Side-chain edits in a nanobody designed against Nocardioides glutaredoxin 2

The target was glutaredoxin 2 from an unclassified Nocardioides.

Target sequence: MPLIPPVHHSAGTPATGSQPAAAMRVTVVESEACHFCEDALAALSGFAQDHEFALDVVDIRSQTGQALVQRHRPSLTPLVLVDGEFFSQGRLPRRKFAKLLTARGLDG

Starting nanobody, numbered sequentially rather than by an antibody scheme: QVQLQESGGGLVQAGGSLRLSCAASGSIDRNTLMGWYRQAPGKQRELVAVIFSGYTRYADSVKGRFTISRDNAKNTVYLQMDSLRPEDTAVYYCNALTLTYTRPNYWGQGTQVTVSS

Predicted complex (target, then binder):
């Protein structure tokens, strides 16, 4: 079993595993003194209060942050990933994110 | 496991000030949204203020009068309440919501704030 288990693996033991109910994870790679990062984190933390997704904040200078920047090659911070896939960079597109919540059945 | 203990509530005259404290046991994950909620008699619990990684948000009814802050060295979150009004009378609850996969959600026992006219 991986250290960070996949969201949907509890074979044969329905609902008794520690599988997260919220299957979506949002990752934000931020830098210091970054107005777009401040804006994105304020919005995303607000969404996370009302909708059951996980929010992970990663410093761009960390080993994990550097690996993500090398993989996704963003030209702006923050880099925002949904379930490890590129979602946005720079200013957070709030309408696009809200549509994603609806598509995932997370709209409250 | 996190346990939250509120303090600083009490009786105060309208126009006065109070500072609420919420001491957390154990380490608070950086991905934890800390906040204050309140519940007046006969009403639903409502959001007052939240702080996440230094970013703050307030209910419209308290903007400009209340300030949430965090002291990481003391593992404590504060609510500075100024220009208090009788409608601020409520039990105030501290909340910690960790935004990991399992989203652990912790509540304090509450502290009463009573604002007399």

Every structure and effect described here came from computational prediction of the interface, and none was measured.

1. The first variant combined N31S in CDR1 with Y55W in CDR2. In the starting design, the initial baseline, Asn31 hydrogen-bonded to target Asp56, and Tyr55 lay against the target helix at Glu38 and Leu41. The variant was a far poorer predicted binder. It could not be placed reliably, so a lost hydrogen bond and an oversized ring both remained possible causes.

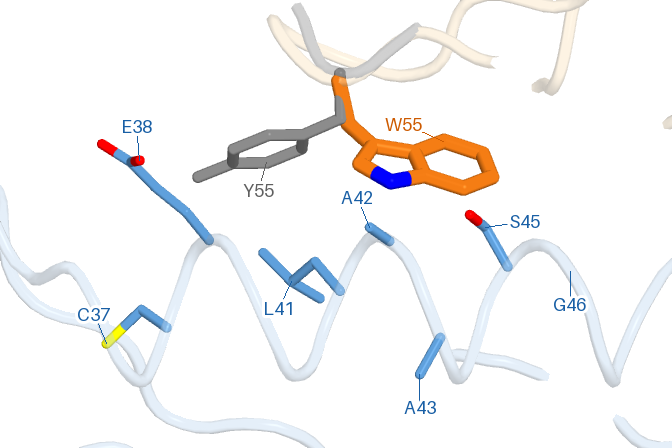
Y55W laid onto the earlier pose, with the old side chain in gray, the new one in orange and target residues, including Glu38 and Leu41, in blue. In every panel, a dashed line is a polar contact in that particular model; the description keeps to bonds found in a majority of the models.

2. L99Y altered a CDR3 leucine that rested against target Ala48 and Leu55 and shared a backbone hydrogen bond with the latter. The edit was predicted to destabilize the complex severely. No dependable pose emerged, perhaps because the larger tyrosine could not fit where the two backbones met.

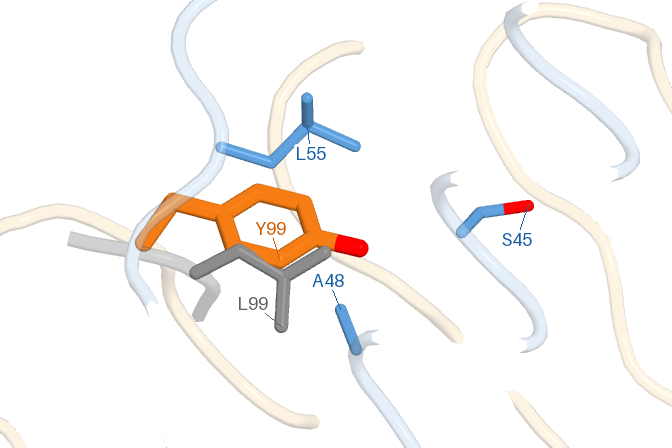
L99Y superimposed on the earlier pose, beside target Ser45, Ala48 and Leu55.

3. N31Y and R103L were made together. Binder Asn31 had bonded to target Asp56, while Arg103 in CDR3 hydrogen-bonded to the target backbone at Ala48 and Phe53 and leaned on Glu52. This pair came out far behind in the prediction, and its placement was uncertain. A leucine side chain cannot donate hydrogen bonds, which offered one explanation, although the added bulk at position 31 may also have mattered.

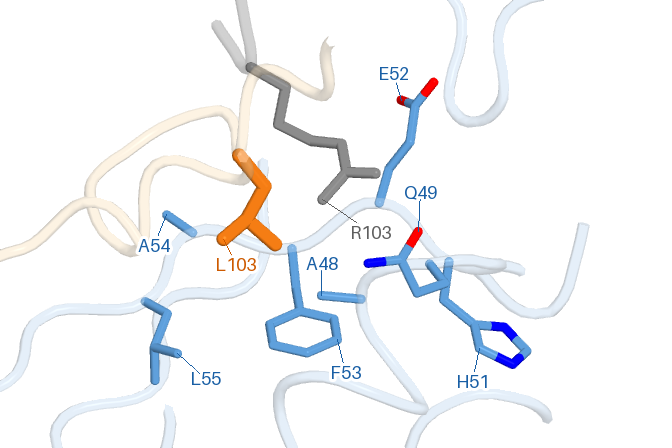
R103L with target Ala48, Glu52, Phe53 and their neighbours.

4. F52L replaced a CDR2 phenylalanine that touched target Ser45, Leu55 and Val57. The variant was predicted to bind more weakly. Leu52 only grazed target Leu41, Leu55 and Val57, and the pose shifted: binder Tyr55 gained a hydrogen bond to target Glu30, while Asn31 lost its bond to target Asp56. In this sequence context, the rearrangement apparently did not repay the lost packing.

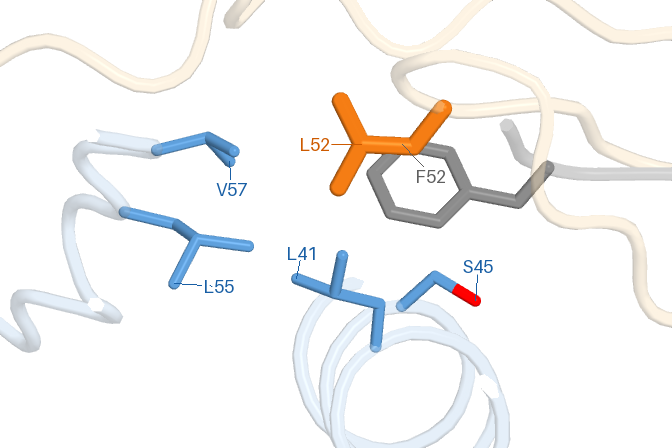
F52L among target Leu41, Ser45, Leu55 and Val57.

5. Y55H and Y101E replaced two binder tyrosines, the first adjoining target Glu38 and Leu41, the second lying against target Arg25 and hydrogen-bonding to it. The result was a better predicted binder and became the baseline. In a shifted pose, His55 kept the helix contacts, while Glu101 formed a salt bridge with target Arg25 and touched Ala54. Charge pairing and a smaller ring were both plausible benefits, but this variant did not separate them.

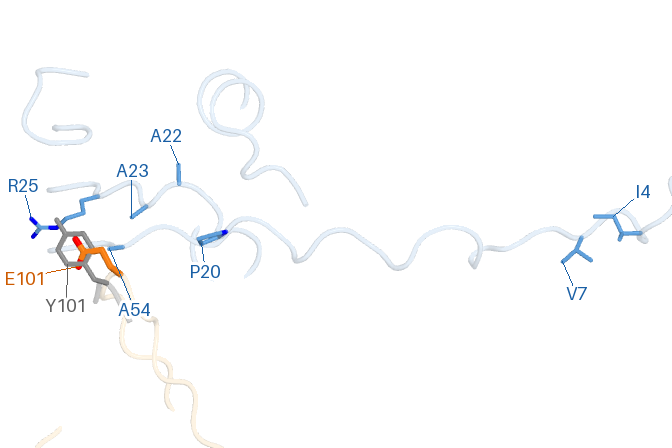
Y101E near target residues including Ala23, Arg25 and Ala54.

6. R57N shortened a CDR2 arginine that hydrogen-bonded to target Ser45, Gln49 and the backbone of Ala42. It came out behind the baseline in the prediction. Asn57 made no lasting contact with the target, probably because its amide, though able to form hydrogen bonds, could not reach the helix.

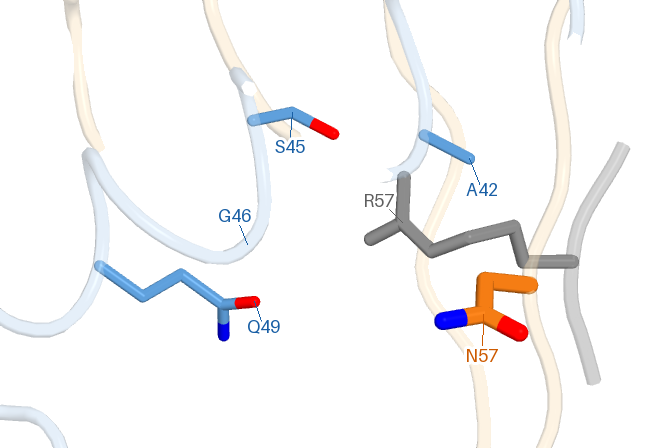
R57N alongside target Ala42, Ser45, Gly46 and Gln49.

7. R30G removed a CDR1 side chain that only brushed target Glu30, Val57 and Asp59. Predicted binding was essentially unchanged, and the baseline kept Arg30. The pose shifted and Gly30 had no persistent partner, suggesting that the arginine's glancing contacts had contributed little.

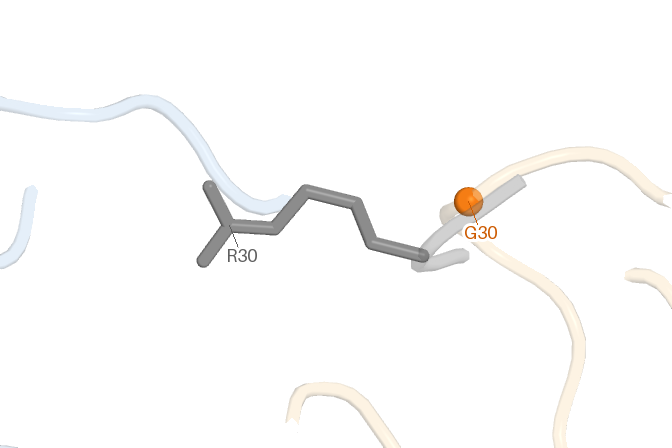
R30G, with the old binder laid onto the new pose and no target residue close enough to draw.

8. R57S was paired with R103N. Binder Arg57 had bonded to target Ala42, Ser45 and Gln49, while Arg103 bonded to the target backbone at Ala48, His51 and Phe53 and lay against Glu52. Together, the edits were predicted to destabilize the complex greatly. No trustworthy pose was found; both replacements were polar, but presumably too short to stand in for arginine.

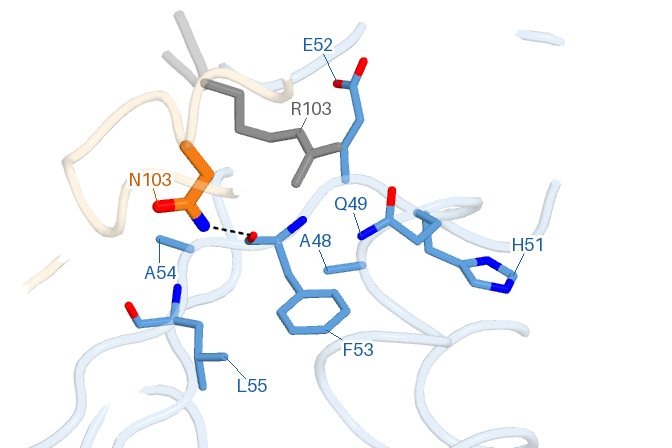
R103N with nearby target residues, including Ala48, His51 and Phe53.

9. R103Q changed only the arginine that held the target backbone at Ala48, His51 and Phe53. Much weaker binding was predicted, and the binder's position was unresolved. Glutamine can donate hydrogen bonds, but it probably lacked the reach and the broad, charged guanidinium group needed to span the carbonyls where the target helix gave way to a loop.

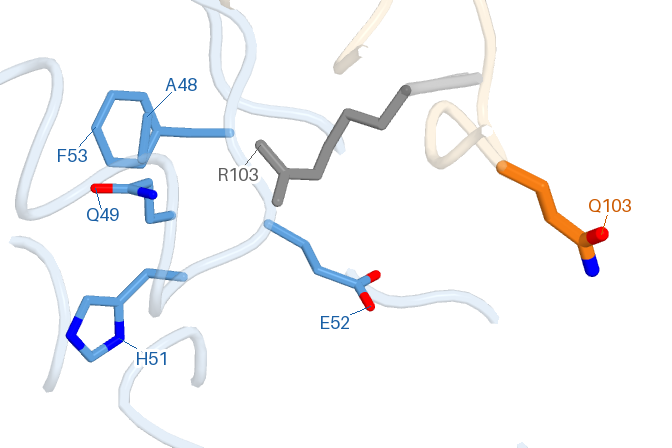
R103Q laid onto the earlier pose, by target Ala48, His51, Glu52 and Phe53.

10. R103E reversed the charge of the same binder residue, which sat between those backbone groups and target Glu52. This variant also fell far behind in the prediction and had no reliable pose. A carboxylate cannot donate hydrogen bonds to carbonyls, and Glu52 may have repelled it.

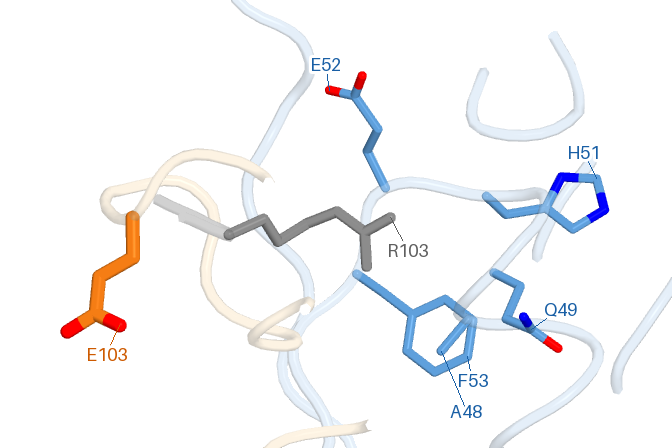
R103E superimposed on the earlier pose, near target Ala48, His51, Glu52 and Phe53.

11. F52L was applied to the baseline carrying His55 and Glu101, in which Phe52 still contacted target Ser45, Leu55 and Val57. Here the variant was predicted to bind more tightly, and it became the baseline. Leu52 settled against target Val57, and binder His55 gained contact with target Glu30. The contrast with variant 4 showed that the edit depended on its context; possibly the smaller leucine let histidine sit more favourably.

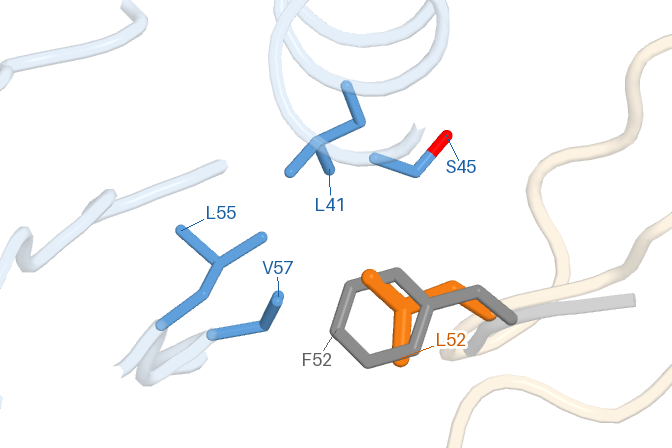
F52L with target Leu41, Ser45, Leu55 and Val57.

12. T102G changed a CDR3 threonine that had no consistent contact with the target. It gave a much poorer predicted binder. Gly102 was equally uninvolved, so the contacts did not explain the loss. Glycine may have loosened the loop that presented binder Glu101 and Arg103.

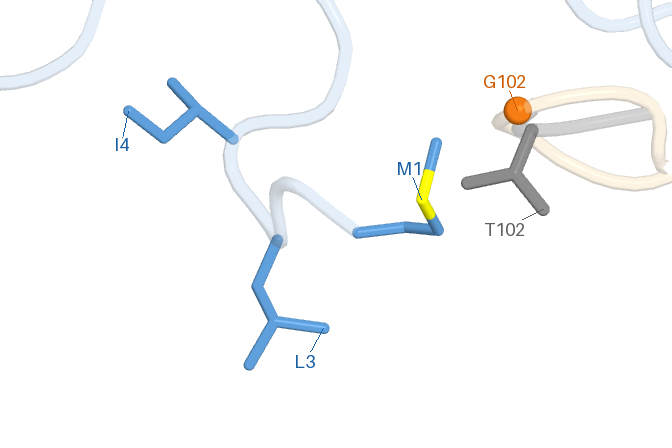
T102G with target Met1, Leu3 and Ile4.

13. R57G and E101D were introduced together. Binder Arg57 had hydrogen-bonded to target Ala42 and Gln49, while Glu101 paired with target Arg25 and touched Ala23 and Ala54. The variant was predicted to bind far more weakly. It adopted a different pose, with Gly57 skimming target Glu38, Leu41 and Ala42, and Asp101 just reaching target Glu52. The salt bridge was gone despite the conserved charge, but either edit could have displaced the binder.

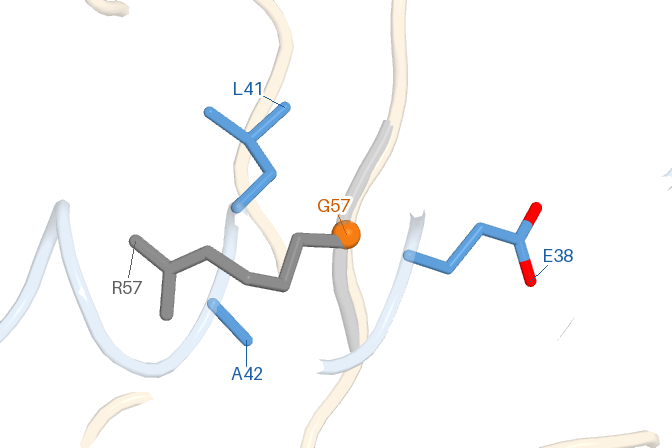
R57G near target Glu38, Leu41 and Ala42, with the old binder laid onto the new pose.

14. H55W enlarged the binder ring that hydrogen-bonded to target Glu30 and nestled against Glu30, Glu38 and Leu41. The edit was predicted to destabilize the complex sharply. As in variant 1, which also carried Trp55, no credible pose was obtained, suggesting that an indole was too large for this site.

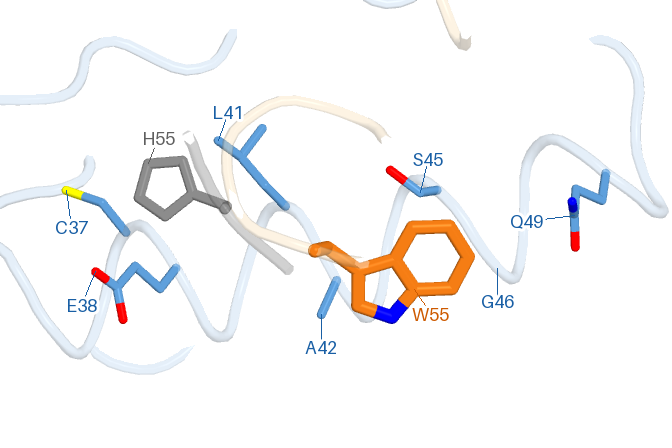
H55W beside target residues including Cys37, Glu38, Leu41 and Ala42.

15. S53G removed a small CDR2 side chain that rested on target Val57. The prediction put this variant far behind the baseline. Gly53 no longer kept contact with the target. The penalty was large for so modest a contact, so added flexibility next to binder Leu52 may have contributed.

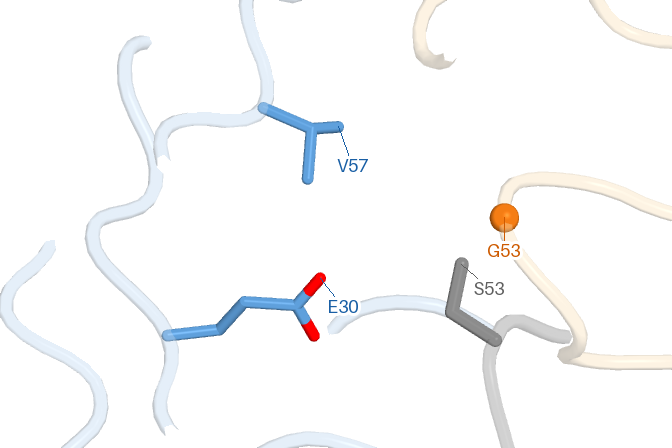
S53G with target Glu30 and Val57.

16. H55Y restored the original tyrosine where binder His55 met target Glu30, Glu38 and Leu41. The variant was a far poorer predicted binder. Yet Tyr55 kept these contacts, including the hydrogen bond, and added target Cys37, while binder Arg30 gained a salt bridge with target Glu30. The contacts therefore did not account for the outcome, but this single edit isolated a preference for histidine alongside Leu52 and Glu101, perhaps owing to its compactness.

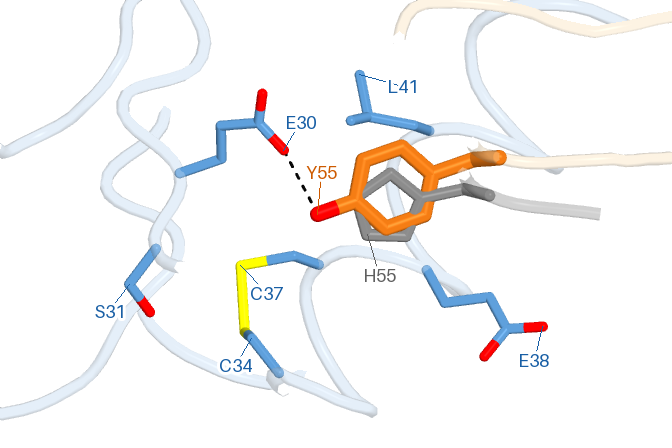
H55Y among target residues including Glu30, Cys37, Glu38 and Leu41.

The best design was variant 11, which carried F52L, Y55H and Y101E. It was a far better predicted binder than the starting nanobody, although its modelled interface was only moderately certain.

Final sequence: QVQLQESGGGLVQAGGSLRLSCAASGSIDRNTLMGWYRQAPGKQRELVAVILSGHTRYADSVKGRFTISRDNAKNTVYLQMDSLRPEDTAVYYCNALTLTETRPNYWGQGTQVTVSS

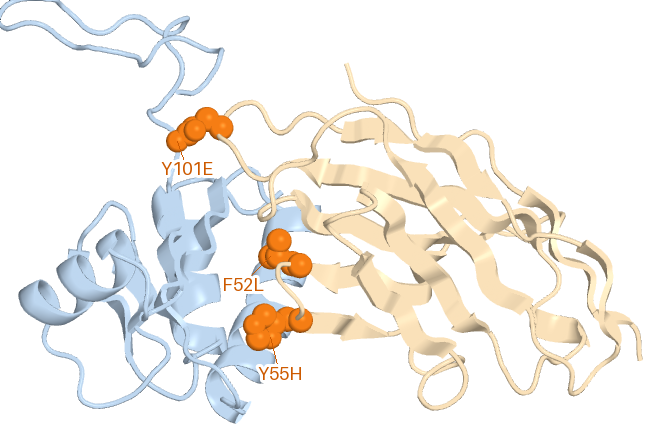
The whole final complex, with the target in pale blue, the binder in pale orange and side chains that differ from the start as orange spheres.

The predictions favoured a binder that engaged both the target helix and the strand from Ala54 to Val57. In CDR3, this meant leucine at 99, with its backbone bonded to target Leu55, and arginine at 103, donating hydrogen bonds to the target backbone at Ala48 and Phe53. Glutamate at 101 complemented target Arg25, although its benefit was never isolated. In CDR2, the preferred residues were a long arginine at 57, reaching target Ala42 and Gln49, a compact histidine at 55 beside target Glu30, and serine at 53 and leucine at 52 against target Val57. That leucine helped only once His55 and Glu101 were present.

Binder Arg30 and Asn31 bonded to the backbone of target Val57 in the final model, but Arg30 had seemed dispensable earlier, and Asn31 was never edited alone. Binder Leu33 and Tyr37 contacted target Gln49 and went untested. The predictions argued against large aromatic rings at 55 or 99, shorter side chains at 57 or 103, and glycine at 53 or 102, even though the last two positions made little or no contact with the target.